The target was an ACT domain-containing protein from unclassified Rudaea.

Target sequence: MEPVAPAEKAHTASRSISWRALMASPVALFHFRLNADHGIGRVELLKLWAQACHSTEVSVSRVESGSGSGKVHTYSLFGPTKNLDIRDAENRMRDSLAKALPKAALVLRRY

Starting nanobody sequence: QVQLVESGGGSVQAGGSLRLSCAASGKSLSDYIMGWFRQAPGKEREGVAALDPEDGSTYYADSVKGRFTVSLDNAKNTVYLQMNSLKPEDTALYYCAAFDRLSSSSSLIVTIAYWGQGTQVTVSA

The two are predicted to dock like this:
């Protein structure tokens, strides 16, 4: 599909892709799932994740699936492309989540 | 929520061919710009090929144009990199990546990347 957009026509026709910009994109690093009756707020999750990464160049997301009492939230953790020890960040995050959600049976999984 | 697994790497003599595969789970690849990247020892990671499934556009680094072809099999939710006329300079760890154009939260970046673990390609003279 080739949408008719002024900015797209004026600019993207000459270059189309920036390898450097793509490689600078925040990277999906980890995810975990919780039933909807166990949860963690975005602000708290982001704080824990930023602490685990020793960086503020981080983000988090939540996606809901299922319905009613079967609702499940999948949380994703996005980190920087450079200067991150992924193994250490994982260990710190696992510890933080265990403290924040001591009754949740969550498993932090790597992308 | 997409996970990527590369395969098809190996050793081959110069002039040979290999086909790399990147199988995706979780989400349809039609939602992502798909890219192949590579990193040789002591060098920076570089872009190799990319495909935008929305309009079918493909992109290649100058060093691989005419030799490499990126393609998508929607039924298998798999992107391929066909590598022909391989040279020793193509030796590298090859990565597949999916870029979600609509995800950004803490920056002006309009994309989020999901990376595979990489598959080794070694081309001997």
């Amino acid at each position: 599909m080739e949408p008719v957009a002024p900015a797209e026509k004026a600019h993207t026709a000459s270059r189309s892709i920036s390898w450097r910009a793509l490689m600078a994109s925040p990277v999906a690093l980890f995810h975990f799932r919780l039933n909807a009756d166990h949860g963690i707020g975005r602000v708290e999750l982001l704080k824990l994740w930023a602490q685990a990464c020793h960086s503020t160049e981080v983000s988090v997301s939540r996606v809901e699936s299922g319905s009613g009492s079967g609702k499940v939230h999948t949380y994703s953790l996005f980190g920087p492309t450079k200067n991150l020890d992924i193994r250490d960040a994982e260990n710190r995050m696992r510890d933080s989540l265990a403290k924040a959600l001591p009754k949740a049976a969550l498993v932090l999984r790597r992308y | 929520q997409v996970q990527l697994v590369e395969s098809g790497g190996g050793s081959v003599q110069a002039g040979g061919s290999l086909r790399l595969s990147c199988a995706a789970s979780g989400k349809s690849l039609s939602d992502y710009i798909m890219g192949w990247f590579r990193q040789a020892p002591g060098k920076e990671r570089e872009g190799v090929a990319a495909l935008d499934p929305e309009d079918g556009s493909t992109y290649y680094a100058d060093s691989v144009k005419g030799r490499f072809t990126v393609s998508l099999d929607n039924a298998k939710n798999t992107v391929y990199l066909q590598m022909n006329s391989l040279k020793p300079e193509d030796t590298a760890l090859y990565y597949c990546a999916a870029f979600d154009r609509l995800s950004s939260s803490s920056s002006l970046i309009v994309t989020i990347a999901y990376w595979g673990q990489g598959t080794q390609v070694t081309v001997s003279a």

All structures and binding changes described here were predicted by a computational model, and none was measured.

## Mutant 1: L29F and I112V

Per the model, binding after L29F and I112V moved upward relative to the starting design (residues are numbered sequentially along each chain, not by an antibody scheme). Binder position 29, in CDR1, made no consistent contact with the target as either leucine or phenylalanine. Position 112, in CDR3, lay against target F78 both before and after the change.

Valine is one carbon smaller than isoleucine but still branched and nonpolar, so it remained a reasonable partner for an aromatic ring. These contacts did not explain the gain, and neither mutation could be credited alone. The double mutant became the template, the design on which further mutations were made.

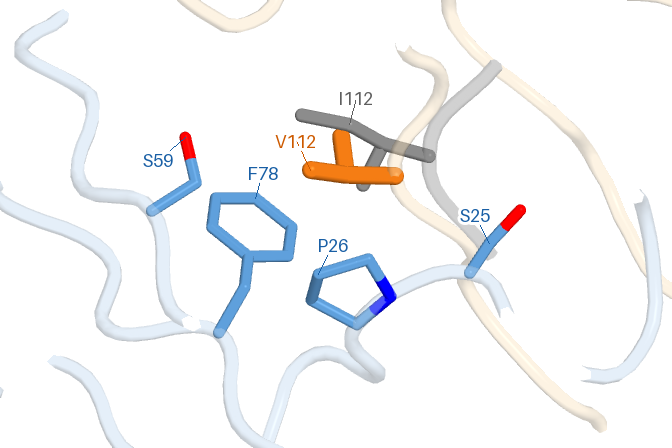
Binder mutation I112V is shown with the old side chain in gray, the new one in orange, and target S25, P26, S59 and F78 in blue. Throughout, dashed lines are the polar contacts of just the one model drawn; the text counts only contacts that most of the models share.

## Mutant 2: Y59L and R101Y

The predicted binding outlook for Y59L with R101Y was strongly negative compared with the template. In the template, Y59 of CDR2 rested against target I17 and W19, while R101 of CDR3 had no stable partner on the target. The mutant could not be placed with confidence, so its new contacts were unknown.

Leucine may have been a poor substitute for a flat ring beside a tryptophan, but replacing the charged arginine could also have disturbed CDR3. Neither mutation was kept.

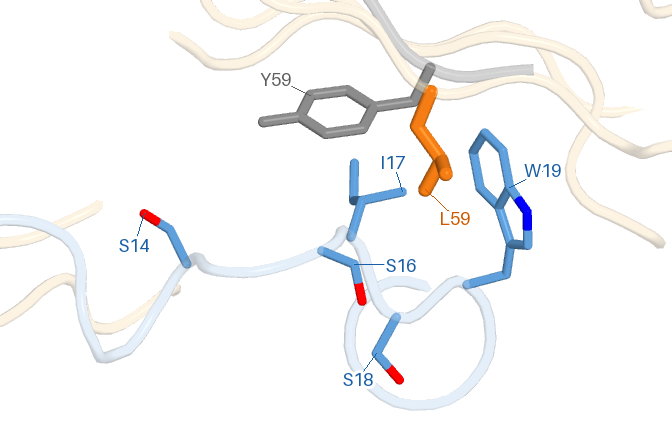
Y59L is overlaid on the template's pose, with target S14, S16, I17, S18 and W19.

## Mutant 3: A113T

The A113T mutant's predicted affinity sank far below the template's. Binder A113, in CDR3, had hydrogen-bonded through its backbone to the backbone of target P26 and A28. With threonine there, no reliable complex emerged.

Backbone bonds might seem indifferent to the side chain, but they require the two chains to approach closely and in the proper orientation. Threonine branches right next to the backbone, and its extra bulk may have obstructed that approach. The template kept its alanine.

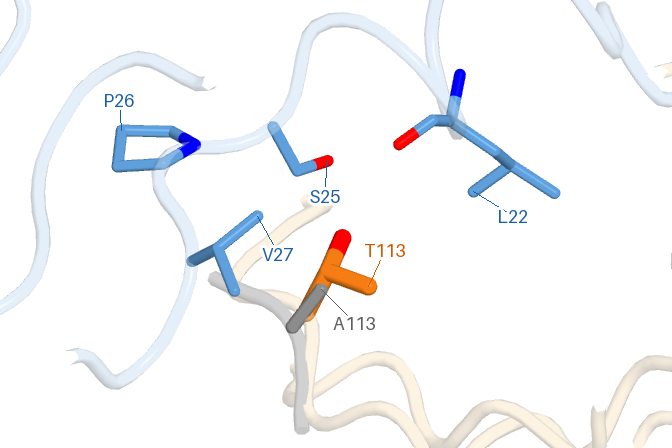
A113T is superimposed on the template's pose, beside target L22, S25, P26 and V27.

## Mutant 4: F99V and S103T

The model's output for F99V with S103T was severely impaired binding. Both positions belonged to CDR3, where F99 had leaned on target L22 and S103 had only grazed target S59. The mutant's position on the target was uncertain.

Valine has much less reach than phenylalanine, so lost nonpolar contact with target L22 was a plausible cause, although an effect of S103T could not be excluded. Both mutations were dropped.

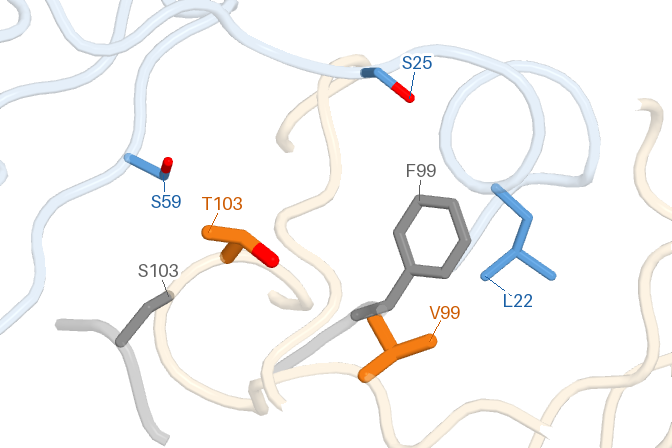
F99V and S103T are shown with target L22, S25 and S59.

## Mutant 5: V112G

With V112G, the binder was predicted to hold the target far less firmly. The template's V112 had sat against target F78, and the glycine mutant had no dependable binding geometry.

Both isoleucine and valine had supplied a nonpolar surface for that ring. Glycine offers none, and it also makes the backbone more flexible, here directly beside the hydrogen bonds of binder A113. Either effect could account for the loss. Valine stayed.

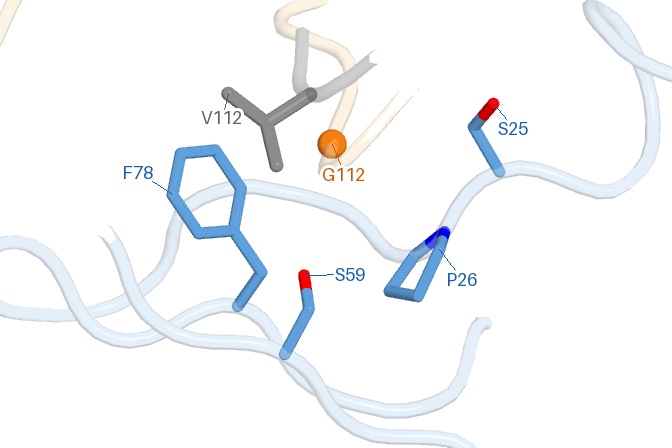
V112G is shown with target S25, P26, S59 and F78.

## Mutant 6: K27D and S103L

After K27D and S103L, modelled binding moved sharply downward from the template. K27 in CDR1 had only brushed target V63, and S103 in CDR3 had been similarly marginal at target S59. Neither new side chain could be located reliably against the target.

One mutation reversed a charge, and the other swapped a small polar group for a larger nonpolar one. Such faint original contacts did not explain so large a loss. The template was unchanged.

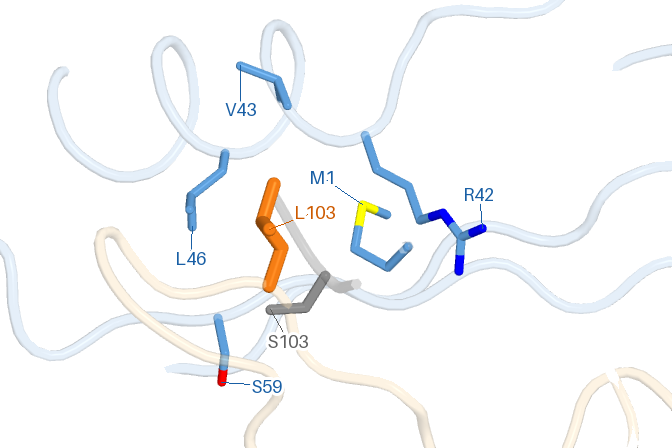
S103L is shown with target M1, R42, V43, L46 and S59.

## Mutant 7: Y59F and Y114M

For Y59F with Y114M, the computed binding outlook was much poorer than for the template. Binder Y59 had contacted target I17 and W19, while Y114 in CDR3 had nestled among target A28, F78 and Y111. The model found no convincing arrangement for the mutant.

Phenylalanine preserved the ring at position 59 and removed only its hydroxyl, whereas methionine replaced the ring at 114 with a flexible chain. The latter looked more disruptive, but both mutants lacking the Y59 hydroxyl had fared badly, so either mutation could have mattered. Neither was carried forward.

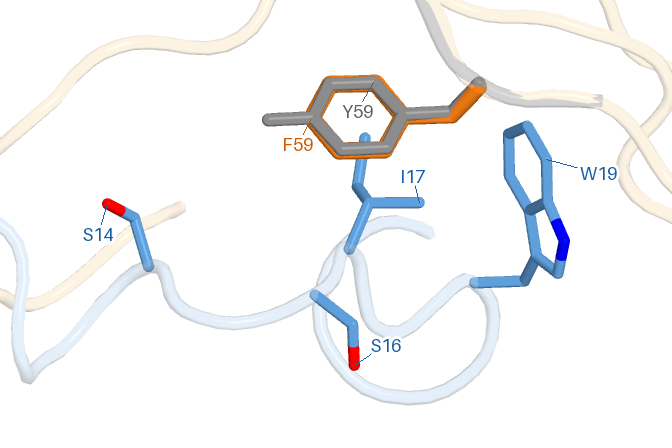
Y59F is laid onto the template's pose, with target S14, S16, I17 and W19.

## Mutant 8: E54S

The E54S mutant's predicted affinity rose above the template's. Position 54, in CDR2, had no persistent target contact as either glutamate or serine, so direct contacts did not explain the improvement.

In the resulting complex, however, neighboring binder D55 formed a salt bridge with target R15. Binder Y59 also hydrogen-bonded to that arginine and lay along target R15, S16, I17 and W19. Removing a negative charge beside D55 may have helped the loop settle into this arrangement. The mutant became the template, which now carried L29F, E54S and I112V.

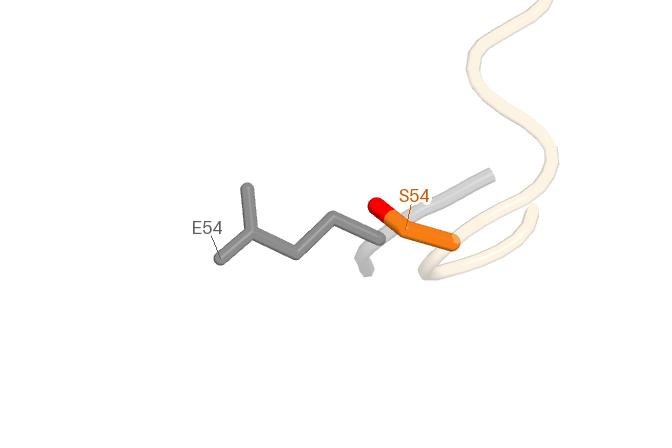
E54S is shown with no target residue near enough to be drawn.

## Mutant 9: A113T

On the updated template, the model's output for A113T was greatly impaired binding. Alanine had still made its backbone hydrogen bonds with target P26 and A28, and the threonine mutant again lacked a trustworthy placement. The change in CDR2 had apparently done nothing to make this part of CDR3 more tolerant, and A113T was set aside.

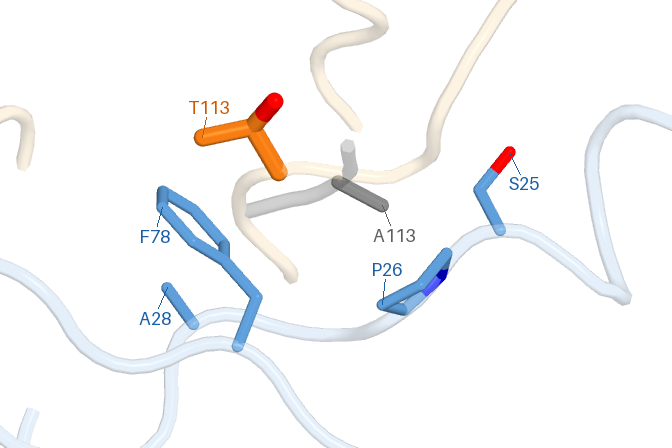
A113T is overlaid on the template's pose, with target S25, P26, A28 and F78.

## Mutant 10: D31I and A113T

With D31I and A113T, the binder was expected to grip the target much more weakly than the template did. D31 in CDR1 had made no regular target contact, whereas A113 had paired with the backbone of target P26 and A28. The mutant complex was too uncertain to interpret.

Because A113T alone had produced a large loss, this result said little about isoleucine at position 31. Neither mutation was retained.

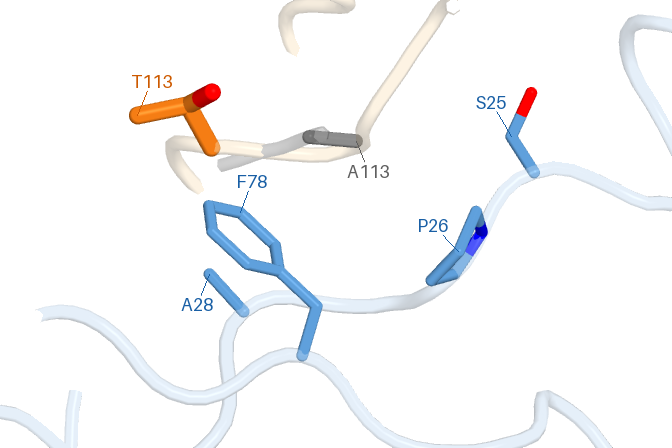
A113T is shown near target S25, P26, A28 and F78.

## Mutant 11: S103G and A113T

According to the model, binding after S103G and A113T fell steeply relative to the template. In this template, binder S103 lightly touched target R42, and A113 was bonded to target P26 and A28. No credible bound arrangement was found for the mutant.

Any flexibility that glycine added to CDR3 was evidently not enough to offset the threonine. The effect of S103G alone remained unknown, and both mutations were discarded.

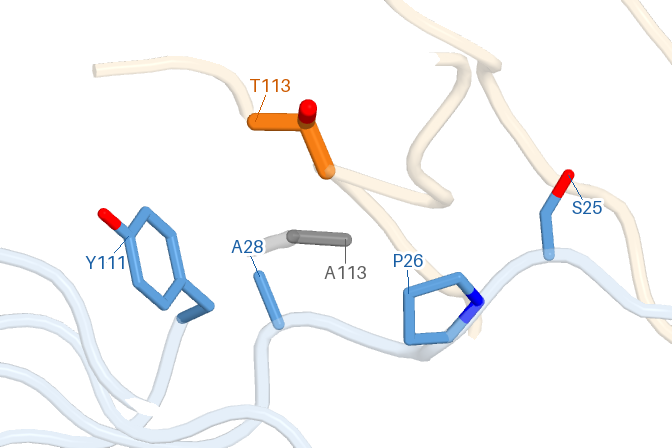
A113T is shown with target S25, P26, A28 and Y111.

## Mutant 12: A113K

The predicted binding outlook for A113K was strongly negative. The backbone pairing of binder A113 with target P26 and A28 gave way to a complex that could not be modelled confidently.

Lysine is long and charged, and unlike threonine it does not branch near the backbone. Branching alone therefore could not explain both losses. The simpler inference was that this position had little room for anything larger than alanine, which was kept.

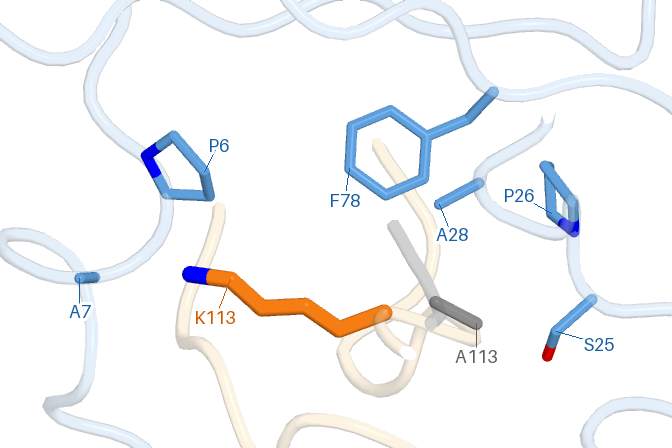
A113K is shown with target P6, A7, S25, P26, A28 and F78.

## Mutant 13: S105T

The S105T mutant's computed affinity stayed about level with the template's. S105 in CDR3 had no lasting target contact, while threonine, with its extra methyl group, just reached target R42. Elsewhere, the salt bridge between binder D55 and target R15 disappeared.

The two changes may have offset each other, or both may have mattered little. Either way, the salt bridge did not appear indispensable. The template kept serine.

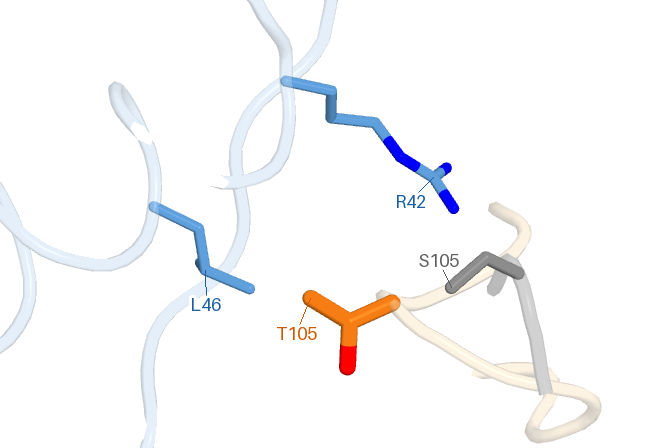
S105T is shown with target R42 and L46, with the template binder laid onto the mutant's pose.

## Mutant 14: S105T and A113T

For S105T with A113T, the model returned heavily impaired binding. In the template, S105 had not engaged the target consistently, while A113 had bonded to the main chain of target P26 and A28. The mutant's contacts could not be established.

Here each mutation had been tried separately on the same template. S105T had been roughly neutral and A113T very damaging, which pointed to position 113 as the likely cause. The pair was not adopted.

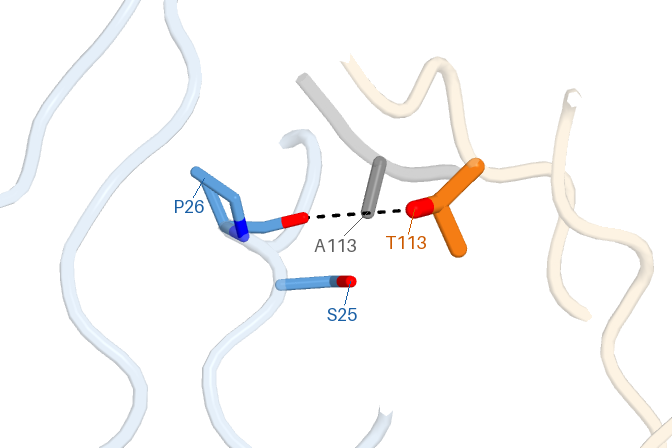
A113T is shown beside target S25 and P26.

## Mutant 15: D100V

With D100V, the binder held the target far less firmly in the prediction. D100 in CDR3 had no steady partner on the target, and the valine mutant could not be positioned with any certainty, so the contacts left the loss unexplained.

Aspartate often supports a loop through hydrogen bonds within its own chain, which valine's side chain cannot make. Such a role was possible here but was not demonstrated. D100 was retained.

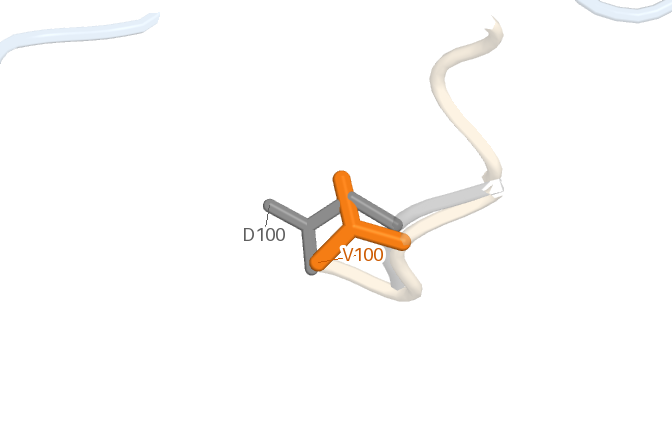
D100V is superimposed on the template's pose, with no target residue close enough to be drawn.

## Mutant 16: I109A and A113T

Per the model, binding after I109A and A113T dropped far below that of the template. I109 in CDR3 had made no sustained target contact, while A113 had supplied the backbone link to target P26 and A28. The mutant gave no well-defined complex.

A113T was probably sufficient for the loss, so the effect of shortening I109 could not be judged. Neither mutation was kept.

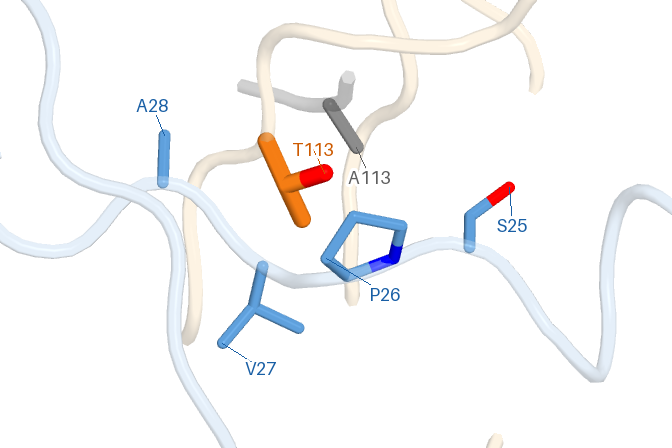
A113T is shown with target S25, P26, V27 and A28.

## The resulting design

The best design was mutant 8, carrying L29F, E54S and I112V. Its predicted binding was far better than that of the starting nanobody, although confidence in its modelled interface was only moderate.

Final sequence: QVQLVESGGGSVQAGGSLRLSCAASGKSFSDYIMGWFRQAPGKEREGVAALDPSDGSTYYADSVKGRFTVSLDNAKNTVYLQMNSLKPEDTALYYCAAFDRLSSSSSLIVTVAYWGQGTQVTVSA

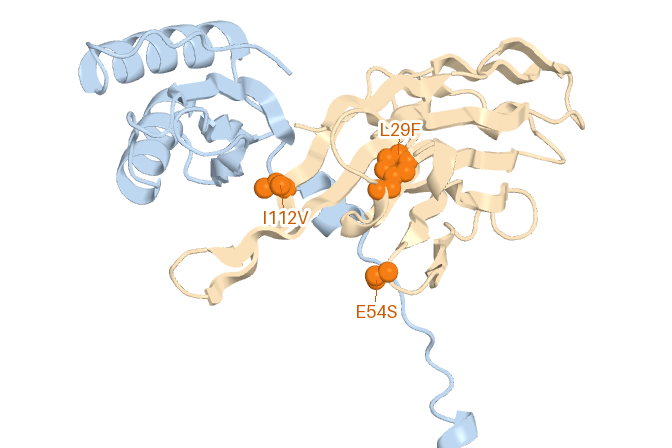
The whole final complex is shown with the target in pale blue, the binder in pale orange, and the side chains that differ from the start as orange spheres.

The predictions favored a binder anchored by CDR3 positions 112 to 114. Position 112 suited a branched nonpolar side chain such as valine against target F78. Position 113 suited alanine, probably because its small size let the backbone pair with target P26 and A28. Tyrosine at 114 covered target A28, F78 and Y111, and phenylalanine at 99 met target L22, although neither was mutated alone.

The binder's framework also contributed, through positions that were never varied: F37 against target W19, L22 and M23, R45 against M23, and W115 against M23 and V27. In CDR2, A50 met target W19, and Y59 offered both a ring for the surface around target I17 and W19 and a hydrogen bond to R15. Serine was favored over glutamate at binder position 54, while the neighboring D55 salt bridge seemed optional.

The clearest things to avoid in the binder were threonine or lysine at 113, glycine at 112 and valine at 100, even though D100 had no consistent target contact. With the weaker evidence of paired mutations, the predictions also favored leaving Y59, F99 and Y114 intact.